Mutations in a helical minibinder against a bacterial response regulator

The target was a bacterial two-component transcriptional regulator of the winged helix family: MHVLILNHSPLQARFLQKAFRYENIGADLCRPENLNNMWYGQYEALLVPIQDWEHPPFHQLEKMILPLGQVPVLFTGKFHPPSPIREKLSEEGRRIFIGSHEPFQLIVQTIKNWGLQSSYSEEKRQIQWGDLELNLKAREVKRGTQFIRLKNKEFALLECLMRHPGEVLTRTFILEKVWDQNTNILSNTVDVHISRLRKKMDTRFERKMILTIPCVGYKLST

The starting binder was a 65-residue minibinder: SSEEEIKKAIERLNKQFDELFKDYKKLVSSSSGEKADEKLEKLLKKLDMLIEEMEEVEEEEEEEN

The predicted pose of the binder on its target:
């Protein structure tokens, strides 16, 4: 079970992430500006902590969440949503506010119940970044409208990069995540698979997506 | 029985977690700045310890079953 936490405060967000881990729920953190690039249907819910309903204004928040469609959204905070917002939340279903005075277990139970009811998220697991789309269940890759055939390790490598968009990943990190290795002794394997992935992802398309950062590693570009 | 000891350990850890989360909520709602960050880091360390203890108890439960 996996949730996405929309956050502006690193320490507060880390606490929530670990609190979910205590309850055996995986959690990733996402800044608001990255939400469209991160939401892939792999998450059972989006958690949105609210300090006040004016920052950001709800219509901006709504525009950001609306393209995510049927994804359950849980808002939490000190202040109840004002009347126009409260009525809109209850109309849309799968949009809930839980006050911060409520026990954490209410949040956990709500997310678990959504996970048990949501068969669509198991069937539509996708990771998306820019014009790239990965279907995790079908193990298919699209760039724009074009399907790209990848071998198993090439797919896993691309998945690893897409789970850390804009971040530079070291060869050791990639080796550990993709090859389940805890050592630096197989360093050229990553380079070989990056090269194969580039040939399939970038050569057929004008914009290059996989960047080498000299002496550091690799990153997925916008 | 060892099953009851495991159950009591889980209940104790869950109670400690609830208290820790109450402290977190109180801190977040009333404080900001360097003092708040320092206190929040202390809460993070306590939560890490609770996670480790719960993982140990859950491993012990699996061995019994």
């Amino acid at each position: 079970m996996h949730v996405l936490i929309l956050n502006h405060s690193p320490l507060q967000a880390r606490f929530l992430q670990k609190a979910f881990r205590y309850e055996n729920i995986g959690a990733d953190l996402c800044r608001p500006e990255n939400l469209n690039n991160m939401w892939y249907g792999q998450y059972e819910a989006l958690l949105v902590p609210i300090q006040d309903w004016e920052h950001p204004p709800f219509h901006q928040l709504e525009k950001m969440i609306l393209p995510l469609g049927q994804v359950p959204v849980l808002f939490t905070g000190k202040f109840h949503p004002p009347s126009p917002i409260r009525e809109k939340l209850s109309e849309e279903g799968r949009r809930i506010f839980i006050g911060s005075h409520e026990p954490f277990q209410l949040i956990v139970q709500t997310i678990k119940n959504w996970g048990l009811q949501s068969s669509y998220s198991e069937e539509k697991r996708q990771i998306q970044w820019g014009d790239l789309e990965l279907n995790l269940k079908a193990r298919e890759v699209k760039r724009g409208t074009q399907f790209i055939r990848l071998k198993n390790k090439e797919f896993a490598l691309l998945e690893c990069l897409m789970r850390h968009p804009g971040e530079v990943l070291t060869r050791t990190f990639i080796l550990e995540k993709v090859w389940d290795q805890n050592t630096n002794i197989l360093s050229n394997t990553v380079d070989v698979h990056i090269s194969r992935l580039r040939k399939k992802m970038d050569t057929r398309f004008e914009r290059k997506m996989i960047l080498t950062i000299p002496c550091v590693g690799y990153k997925l570009s916008t | 029985s060892s099953e009851e000891e495991i159950k009591k350990a889980i209940e104790r850890l869950n109670k400690q977690f609830d208290e820790l989360f109450k402290d977190y909520k109180k801190l977040v709602s009333s404080s900001s700045g360097e003092k708040a960050d320092e206190k929040l880091e202390k809460l993070l360390k306590k939560l890490d310890m609770l996670i480790e203890e719960m993982e140990e108890v859950e491993e012990e439960e699996e061995e019994e079953n």

The site centred on the target helix running from Leu11 to Glu23, together with nearby Phe104. The binder's first helix laid Phe17, Phe21 and Tyr24 over a hydrophobic patch formed by target Phe15, Leu16, Ala19, Tyr22 and Phe104. Its second helix brought in Leu40, Leu44, Leu47 and Ile51, while Asp48 and Glu55 made salt bridges to target Lys18 and Arg21, respectively. All structures and outcomes here came from computed predictions, not from measurements. Each variant was built on the incumbent, the best design up to that point.

With p.Phe21Leu/p.Tyr24Ser/p.Leu47Gln/p.Glu58Tyr, predicted binding was much weaker, and no reliable complex emerged. Binder Phe21, Tyr24 and Leu47 had all surrounded target Phe15, whereas Glu58 had only grazed target Asn24. Removing two rings and putting polar groups in that cluster probably undermined it, although the mutations could not be judged separately.

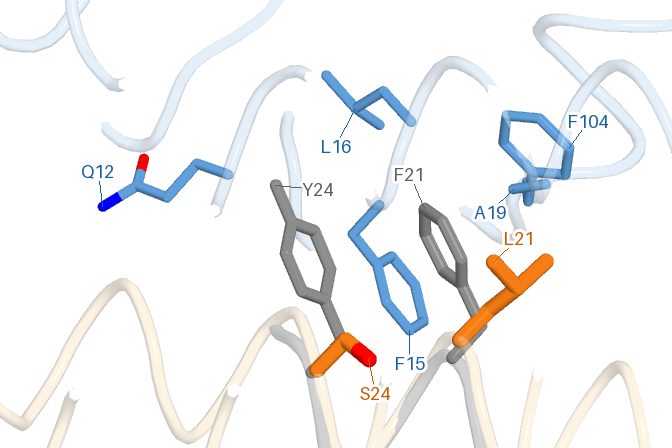
Mutations p.Phe21Leu/p.Tyr24Ser laid onto the earlier pose, with old side chains gray, new ones orange, and target Gln12, Phe15, Leu16, Ala19 and Phe104 blue. The close-ups each come from a single predicted structure, whose polar contacts are dashed; the discussion ignores those that don't recur across predictions.

The variant p.Asn14Val/p.Val28Asn/p.Asp37Leu/p.Glu41Val greatly reduced predicted binding and left the binder's placement uncertain. Binder Asn14 had hydrogen-bonded to target Tyr22, Val28 had rested on target Gln12, and both acids had lain against target Leu11. Valine cannot make a side-chain hydrogen bond, which may have mattered, and offering Leu11 greasier neighbours did not rescue the combination.

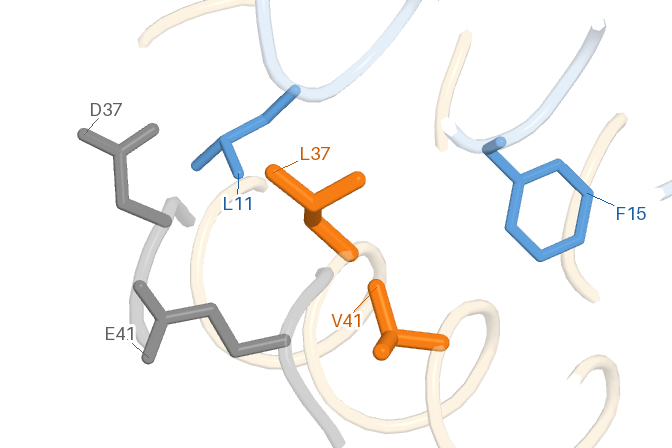
Mutations p.Asp37Leu/p.Glu41Val on the earlier pose, beside target Leu11 and Phe15.

Predicted binding was stronger with p.Tyr24Phe/p.Ser29Tyr, which became the incumbent. Binder Phe24 gave up the tyrosine's hydrogen bond to the target Gln12 backbone but stayed against target Gln12, Phe15 and Leu16. Where Ser29 had made no lasting contact, Tyr29 reached target Gly77, Lys78 and Ser100. That added surface seemed the likelier source of the gain, though neither mutation was tested alone.

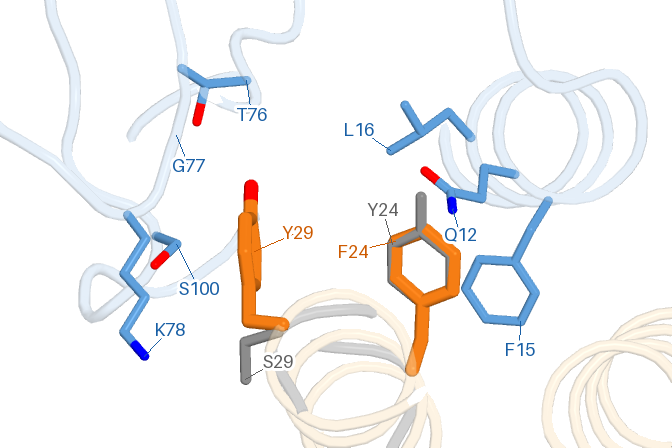
Mutations p.Tyr24Phe/p.Ser29Tyr, with the old binder laid onto the new pose, near target Gln12, Phe15, Leu16, Gly77, Lys78 and Ser100.

On that background, p.Phe24Ile/p.Glu62Arg made predicted binding far weaker, with no dependable pose. The shorter, branched isoleucine may have failed to cover target Gln12, Phe15 and Leu16 as the ring had. Binder Glu62 had also formed a salt bridge with target Lys151, which arginine would be expected to repel.

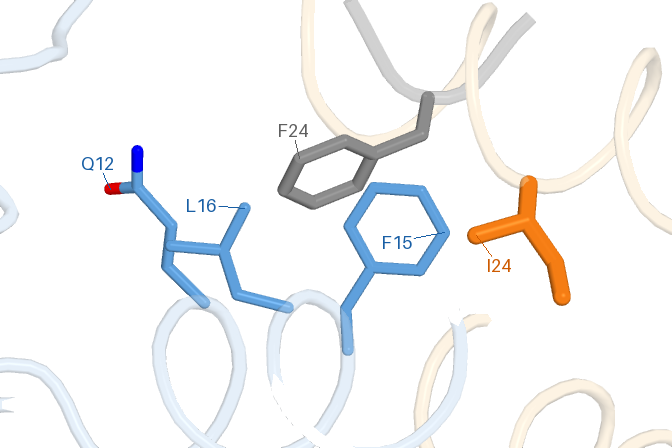
Mutation p.Phe24Ile with target Gln12, Phe15 and Leu16.

The pair p.Leu40Asn/p.Leu47Val sharply reduced predicted binding. Binder Asn40 kept target Leu11 but lost Gln12 and Phe15, and Val47 kept target Phe15 and Lys18 but no longer reached Ala19. Binder Phe24 also came away from target Leu16. A polar residue and a shorter one apparently left this face too loosely filled.

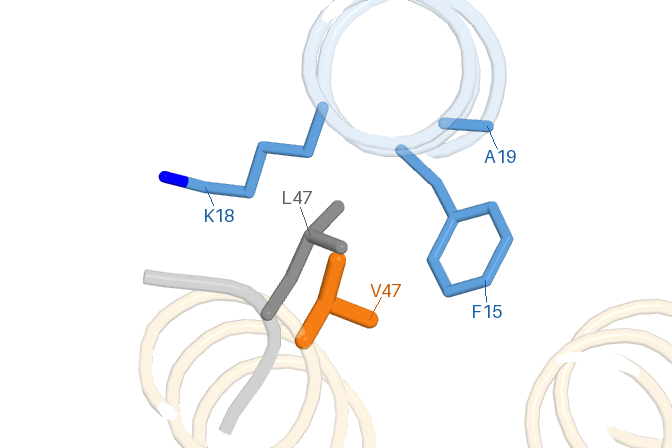
Mutation p.Leu47Val with target Phe15, Lys18 and Ala19.

For p.Ile51Trp/p.Glu59Asp, predicted binding was much weaker. Binder Ile51 had sat among target Lys18, Arg21 and Tyr22, and the tryptophan traded Lys18 for target Lys153. Binder Asp59 gained a salt bridge to target Arg196, which the glutamate had scarcely reached. The indole may have been too bulky, but the contacts did not explain so large a loss.

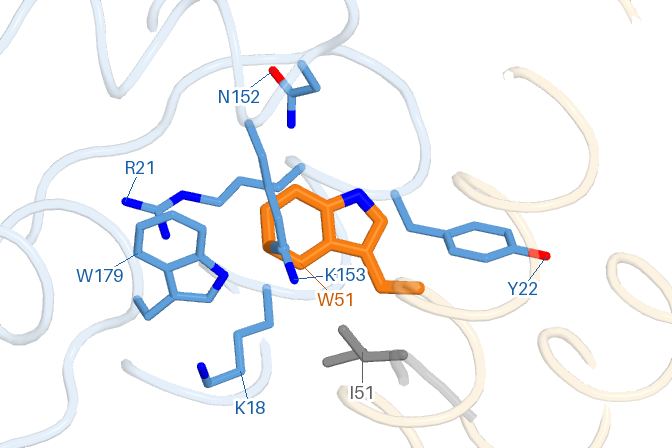
Mutation p.Ile51Trp among target Lys18, Arg21, Tyr22 and Lys153.

Predicted binding fell steeply with p.Lys25His/p.Glu55Lys. Binder His25 retained a hydrogen bond to the backbone of target Ser100, though not Glu102. Lys55 lost the glutamate's salt bridges to target Arg21 and Lys153, the binder shifted, and its Leu13 and Asn14 lost their hydrogen bonds to target Tyr22. A positive charge facing a basic patch was a plausible cause.

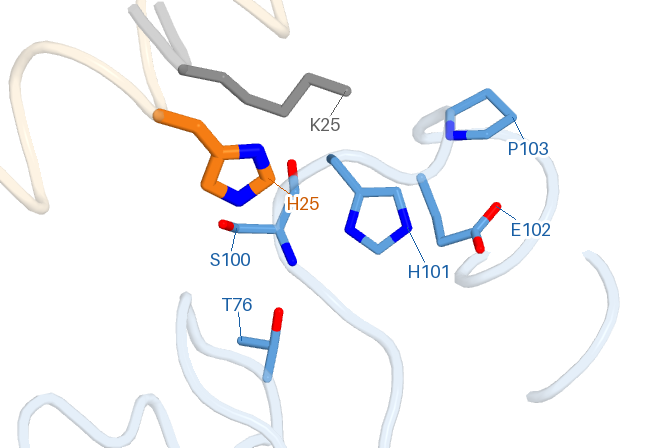
Mutation p.Lys25His near target Thr76, Ser100, His101, Glu102 and Pro103.

Combining p.Leu13His/p.Phe21Leu/p.Glu41Asp/p.Leu43Ser left predicted binding greatly reduced. Binder His13 preserved the backbone hydrogen bond to target Tyr22. Leu21, however, held only target Phe104, losing Phe15, Leu16 and Ala19, while Asp41 and Ser43 now merely brushed target Leu11 and Phe15, respectively. Shortening several side chains at once probably thinned the packing too far.

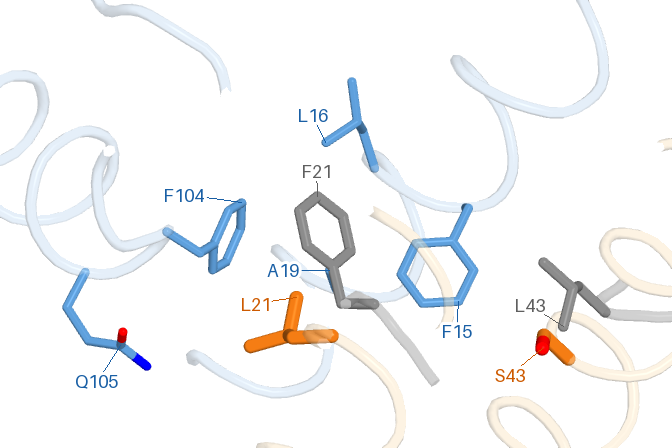
Mutations p.Phe21Leu/p.Leu43Ser with target Phe15, Leu16, Ala19 and Phe104.

The set p.Phe17Thr/p.Phe21Met/p.Asp37Glu/p.Glu58Arg gave far weaker predicted binding. Binder Phe17 had spanned target Ala19, Tyr22 and Phe104, but threonine reached only Tyr22, and Met21 lost target Leu16 and Ala19. Glu37 stayed on target Leu11, while binder Glu55 parted from target Lys153. New hydrogen bonds from Thr17 and Arg58 to target Tyr22 seemed a poor exchange for buried aromatic surface.

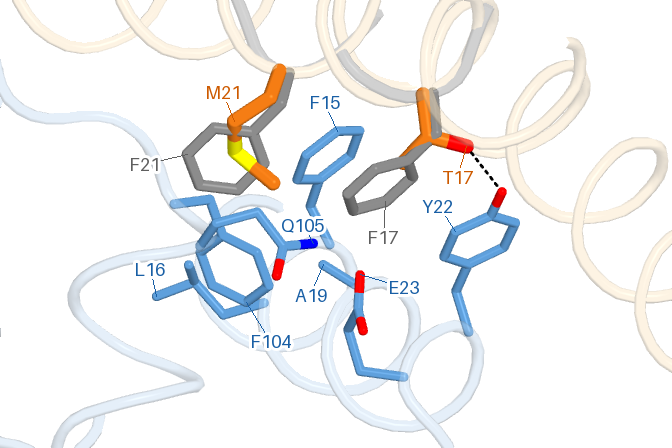
Mutations p.Phe17Thr/p.Phe21Met with target Phe15, Leu16, Ala19, Tyr22 and Phe104.

With p.Phe24Leu/p.Leu47Lys/p.Ile51Tyr/p.Glu58Asn, predicted binding was severely reduced, and the complex could not be modelled with confidence. Binder Leu47 had lain against target Phe15, Lys18 and Ala19, so a lysine there would presumably bury a charge beside another positive group. Removing the binder's Phe24 ring and enlarging Ile51 could have added to the cost; Glu58 had been peripheral.

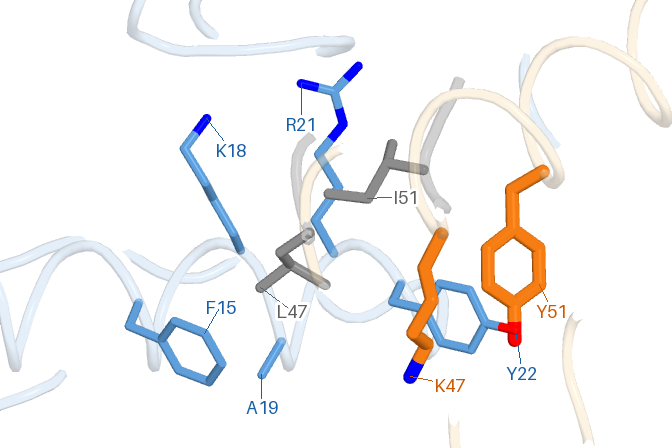
Mutations p.Leu47Lys/p.Ile51Tyr on the earlier pose, with target Phe15, Lys18, Ala19, Arg21 and Tyr22.

Predicted binding was much weaker for p.Glu41Asp/p.Leu44Tyr/p.Leu50Met/p.Ile51Glu, which yielded no trustworthy pose. Binder Leu44 had fitted among target Arg14, Phe15 and Lys18, perhaps too snugly for tyrosine, and Leu50 and Ile51 had both touched target Tyr22. Although target Lys18 and Arg21 flanked position 51, their aliphatic stems may have suited isoleucine better than an acid.

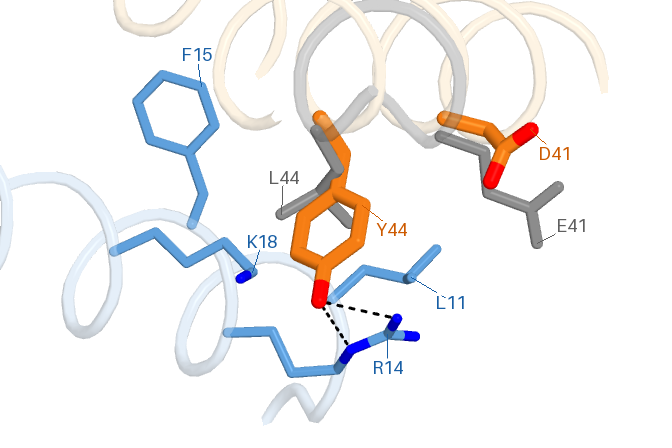
Mutations p.Glu41Asp/p.Leu44Tyr with target Leu11, Arg14, Phe15 and Lys18.

The variant p.Phe24Glu/p.Glu41Val weakened predicted binding greatly, and its docking was unresolved. Binder Glu41 had touched only target Leu11, whereas Phe24 had covered target Gln12, Phe15 and Leu16. A carboxylate in that largely nonpolar spot would have to shed water without a charged partner, a likely reason for the loss.

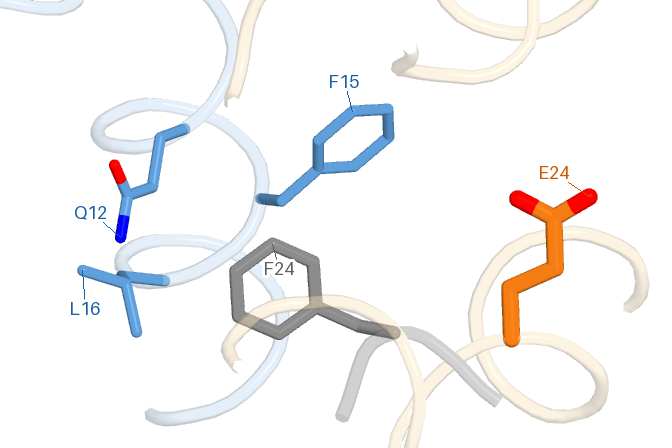
Mutation p.Phe24Glu with target Gln12, Phe15 and Leu16.

After p.Leu13Phe/p.Phe17Leu/p.Leu50Tyr/p.Glu62Asp, predicted binding was far weaker, with no convincing arrangement of the chains. Binder Leu13, Phe17 and Leu50 had all met target Tyr22, so adding rings at 13 and 50 while removing the one at 17 may have distorted its pocket. Asp62 also shortened the acid that had paired with target Lys151.

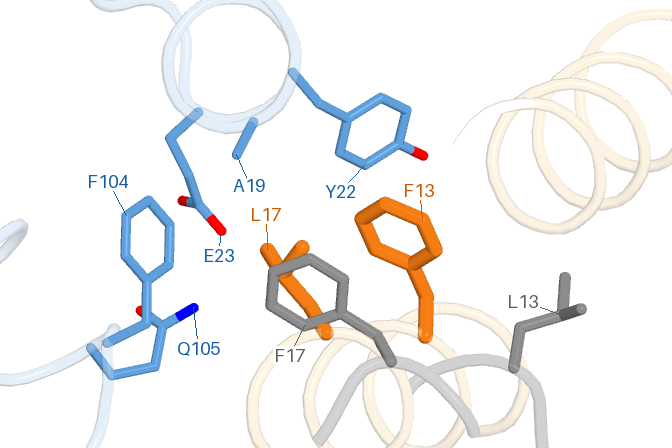
Mutations p.Leu13Phe/p.Phe17Leu near target Ala19, Tyr22, Glu23 and Phe104.

The combination p.Ile6Leu/p.Lys25Asn/p.Leu44Ile/p.Leu50Val improved predicted binding and became the incumbent. Binder Ile44 added target Leu11 to the leucine's contacts with Arg14, Phe15 and Lys18. Asn25 lost the bond to target Glu102 but nestled against Ser100, still bonding to its backbone. Val50 stayed on target Tyr22, and position 6 remained off the interface. Elsewhere, binder Tyr29 gained a hydrogen bond to the target Ile50 backbone and contact with Gln51, while binder Leu20 and Phe21 left target Phe15, and Phe21 also left Leu16. This suggested a modest reseating, for which no single mutation could take credit.

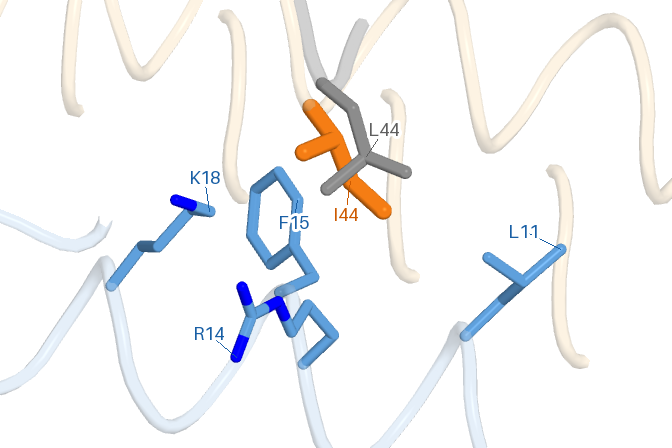
Mutation p.Leu44Ile with target Leu11, Arg14, Phe15 and Lys18.

Predicted binding was essentially unchanged by p.Asn14Asp/p.Glu59Asp, and the incumbent stayed. Binder Asp14 reproduced the asparagine's hydrogen bonds to target Tyr22. Asp59 lost the salt bridge that Glu59 made to target Arg196 in this incumbent, suggesting that this outlying ion pair contributed little.

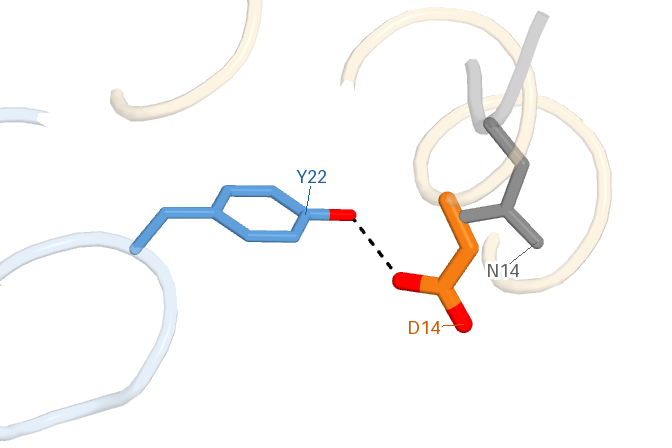
Mutation p.Asn14Asp beside target Tyr22.

With p.Asn14Asp/p.Phe21Trp, predicted binding was about the same, so neither mutation was kept. Binder Asp14 again held target Tyr22. Trp21 retained target Pro103 and Phe104, added Phe15, Leu16 and Ile107, and hydrogen-bonded to the Glu102 backbone. There was evidently room for a larger ring, but the contacts did not reveal why it brought no gain.

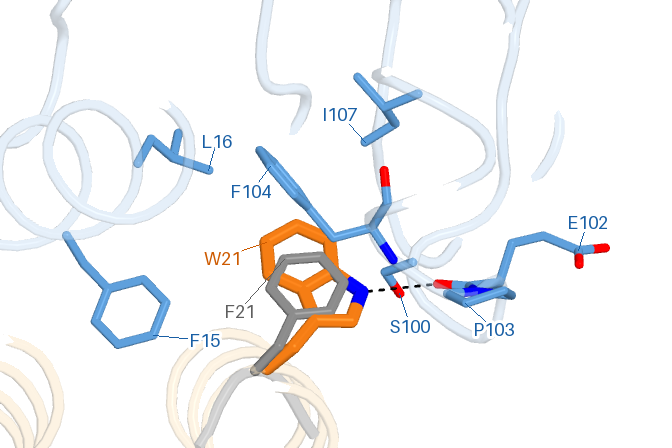
Mutation p.Phe21Trp among target Phe15, Leu16, Glu102, Pro103, Phe104 and Ile107.

The pair p.Asn14Asp/p.Asp37Glu left predicted binding level with the incumbent's and was not carried forward. Binder Asp14 preserved the bonds to target Tyr22, and Glu37 leaned on target Leu11 as the aspartate had, consistent with two conservative exchanges.

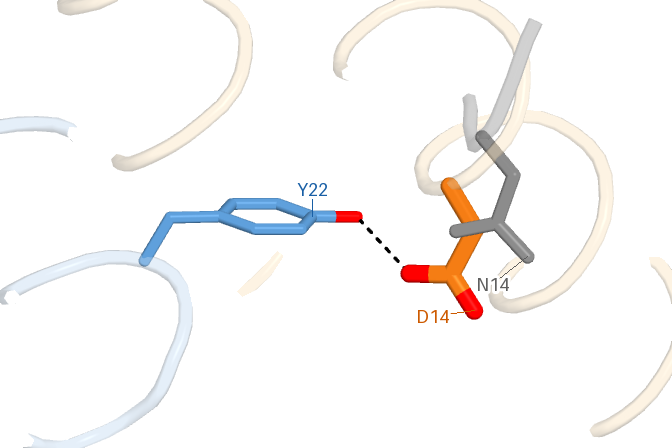
Mutation p.Asn14Asp with target Tyr22.

The best design overall carried p.Ile6Leu/p.Tyr24Phe/p.Lys25Asn/p.Ser29Tyr/p.Leu44Ile/p.Leu50Val, with a confidently modelled interface and stronger predicted binding than the start: SSEEELKKAIERLNKQFDELFKDFNKLVYSSSGEKADEKLEKLIKKLDMVIEEMEEVEEEEEEEN

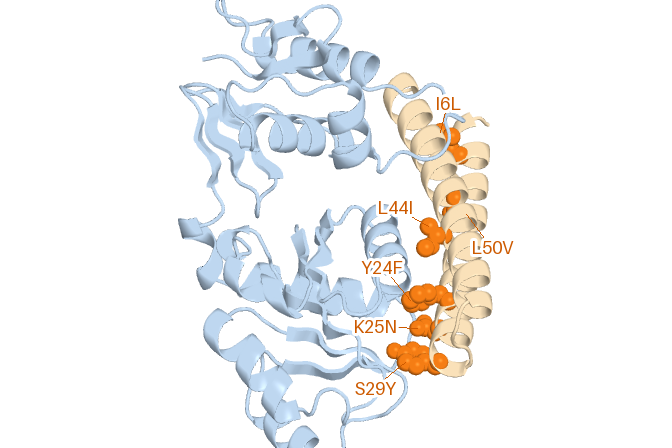
The final complex, with the target pale blue, the binder pale orange, and side chains that differ from the start as orange spheres.

The predictions favored a binder that covered the target helix from Leu11 to Tyr22 with aromatic side chains on one side and aliphatic ones on the other. Because mutations always came in groups, the preference at each position remained an inference. On the binder's first helix, the favored set was Phe17 against target Ala19, Tyr22 and Phe104, phenylalanine or tryptophan at 21 against target Pro103 and Phe104, and Phe24 over target Gln12, Phe15 and Leu16. Asparagine or aspartate at 14 bonded to target Tyr22, Asn25 engaged target Ser100, and Tyr29 extended the interface to target Ile50, Gln51, Gly77 and Lys78.

On the second helix, the predictions favored leucines at 40, 43 and 47, isoleucines at 44 and 51, and a modest aliphatic residue at 50, with Asp48 and Glu55 facing target Lys18, Arg21 and Lys153. Either acid served at binder positions 37 and 59. The changes to avoid were those that accompanied much weaker predicted binding: removing the rings at 17, 21 or 24, putting polar or bulky aromatic residues into the aliphatic face, and placing positive charge at 55 or 62 opposite the target's basic residues.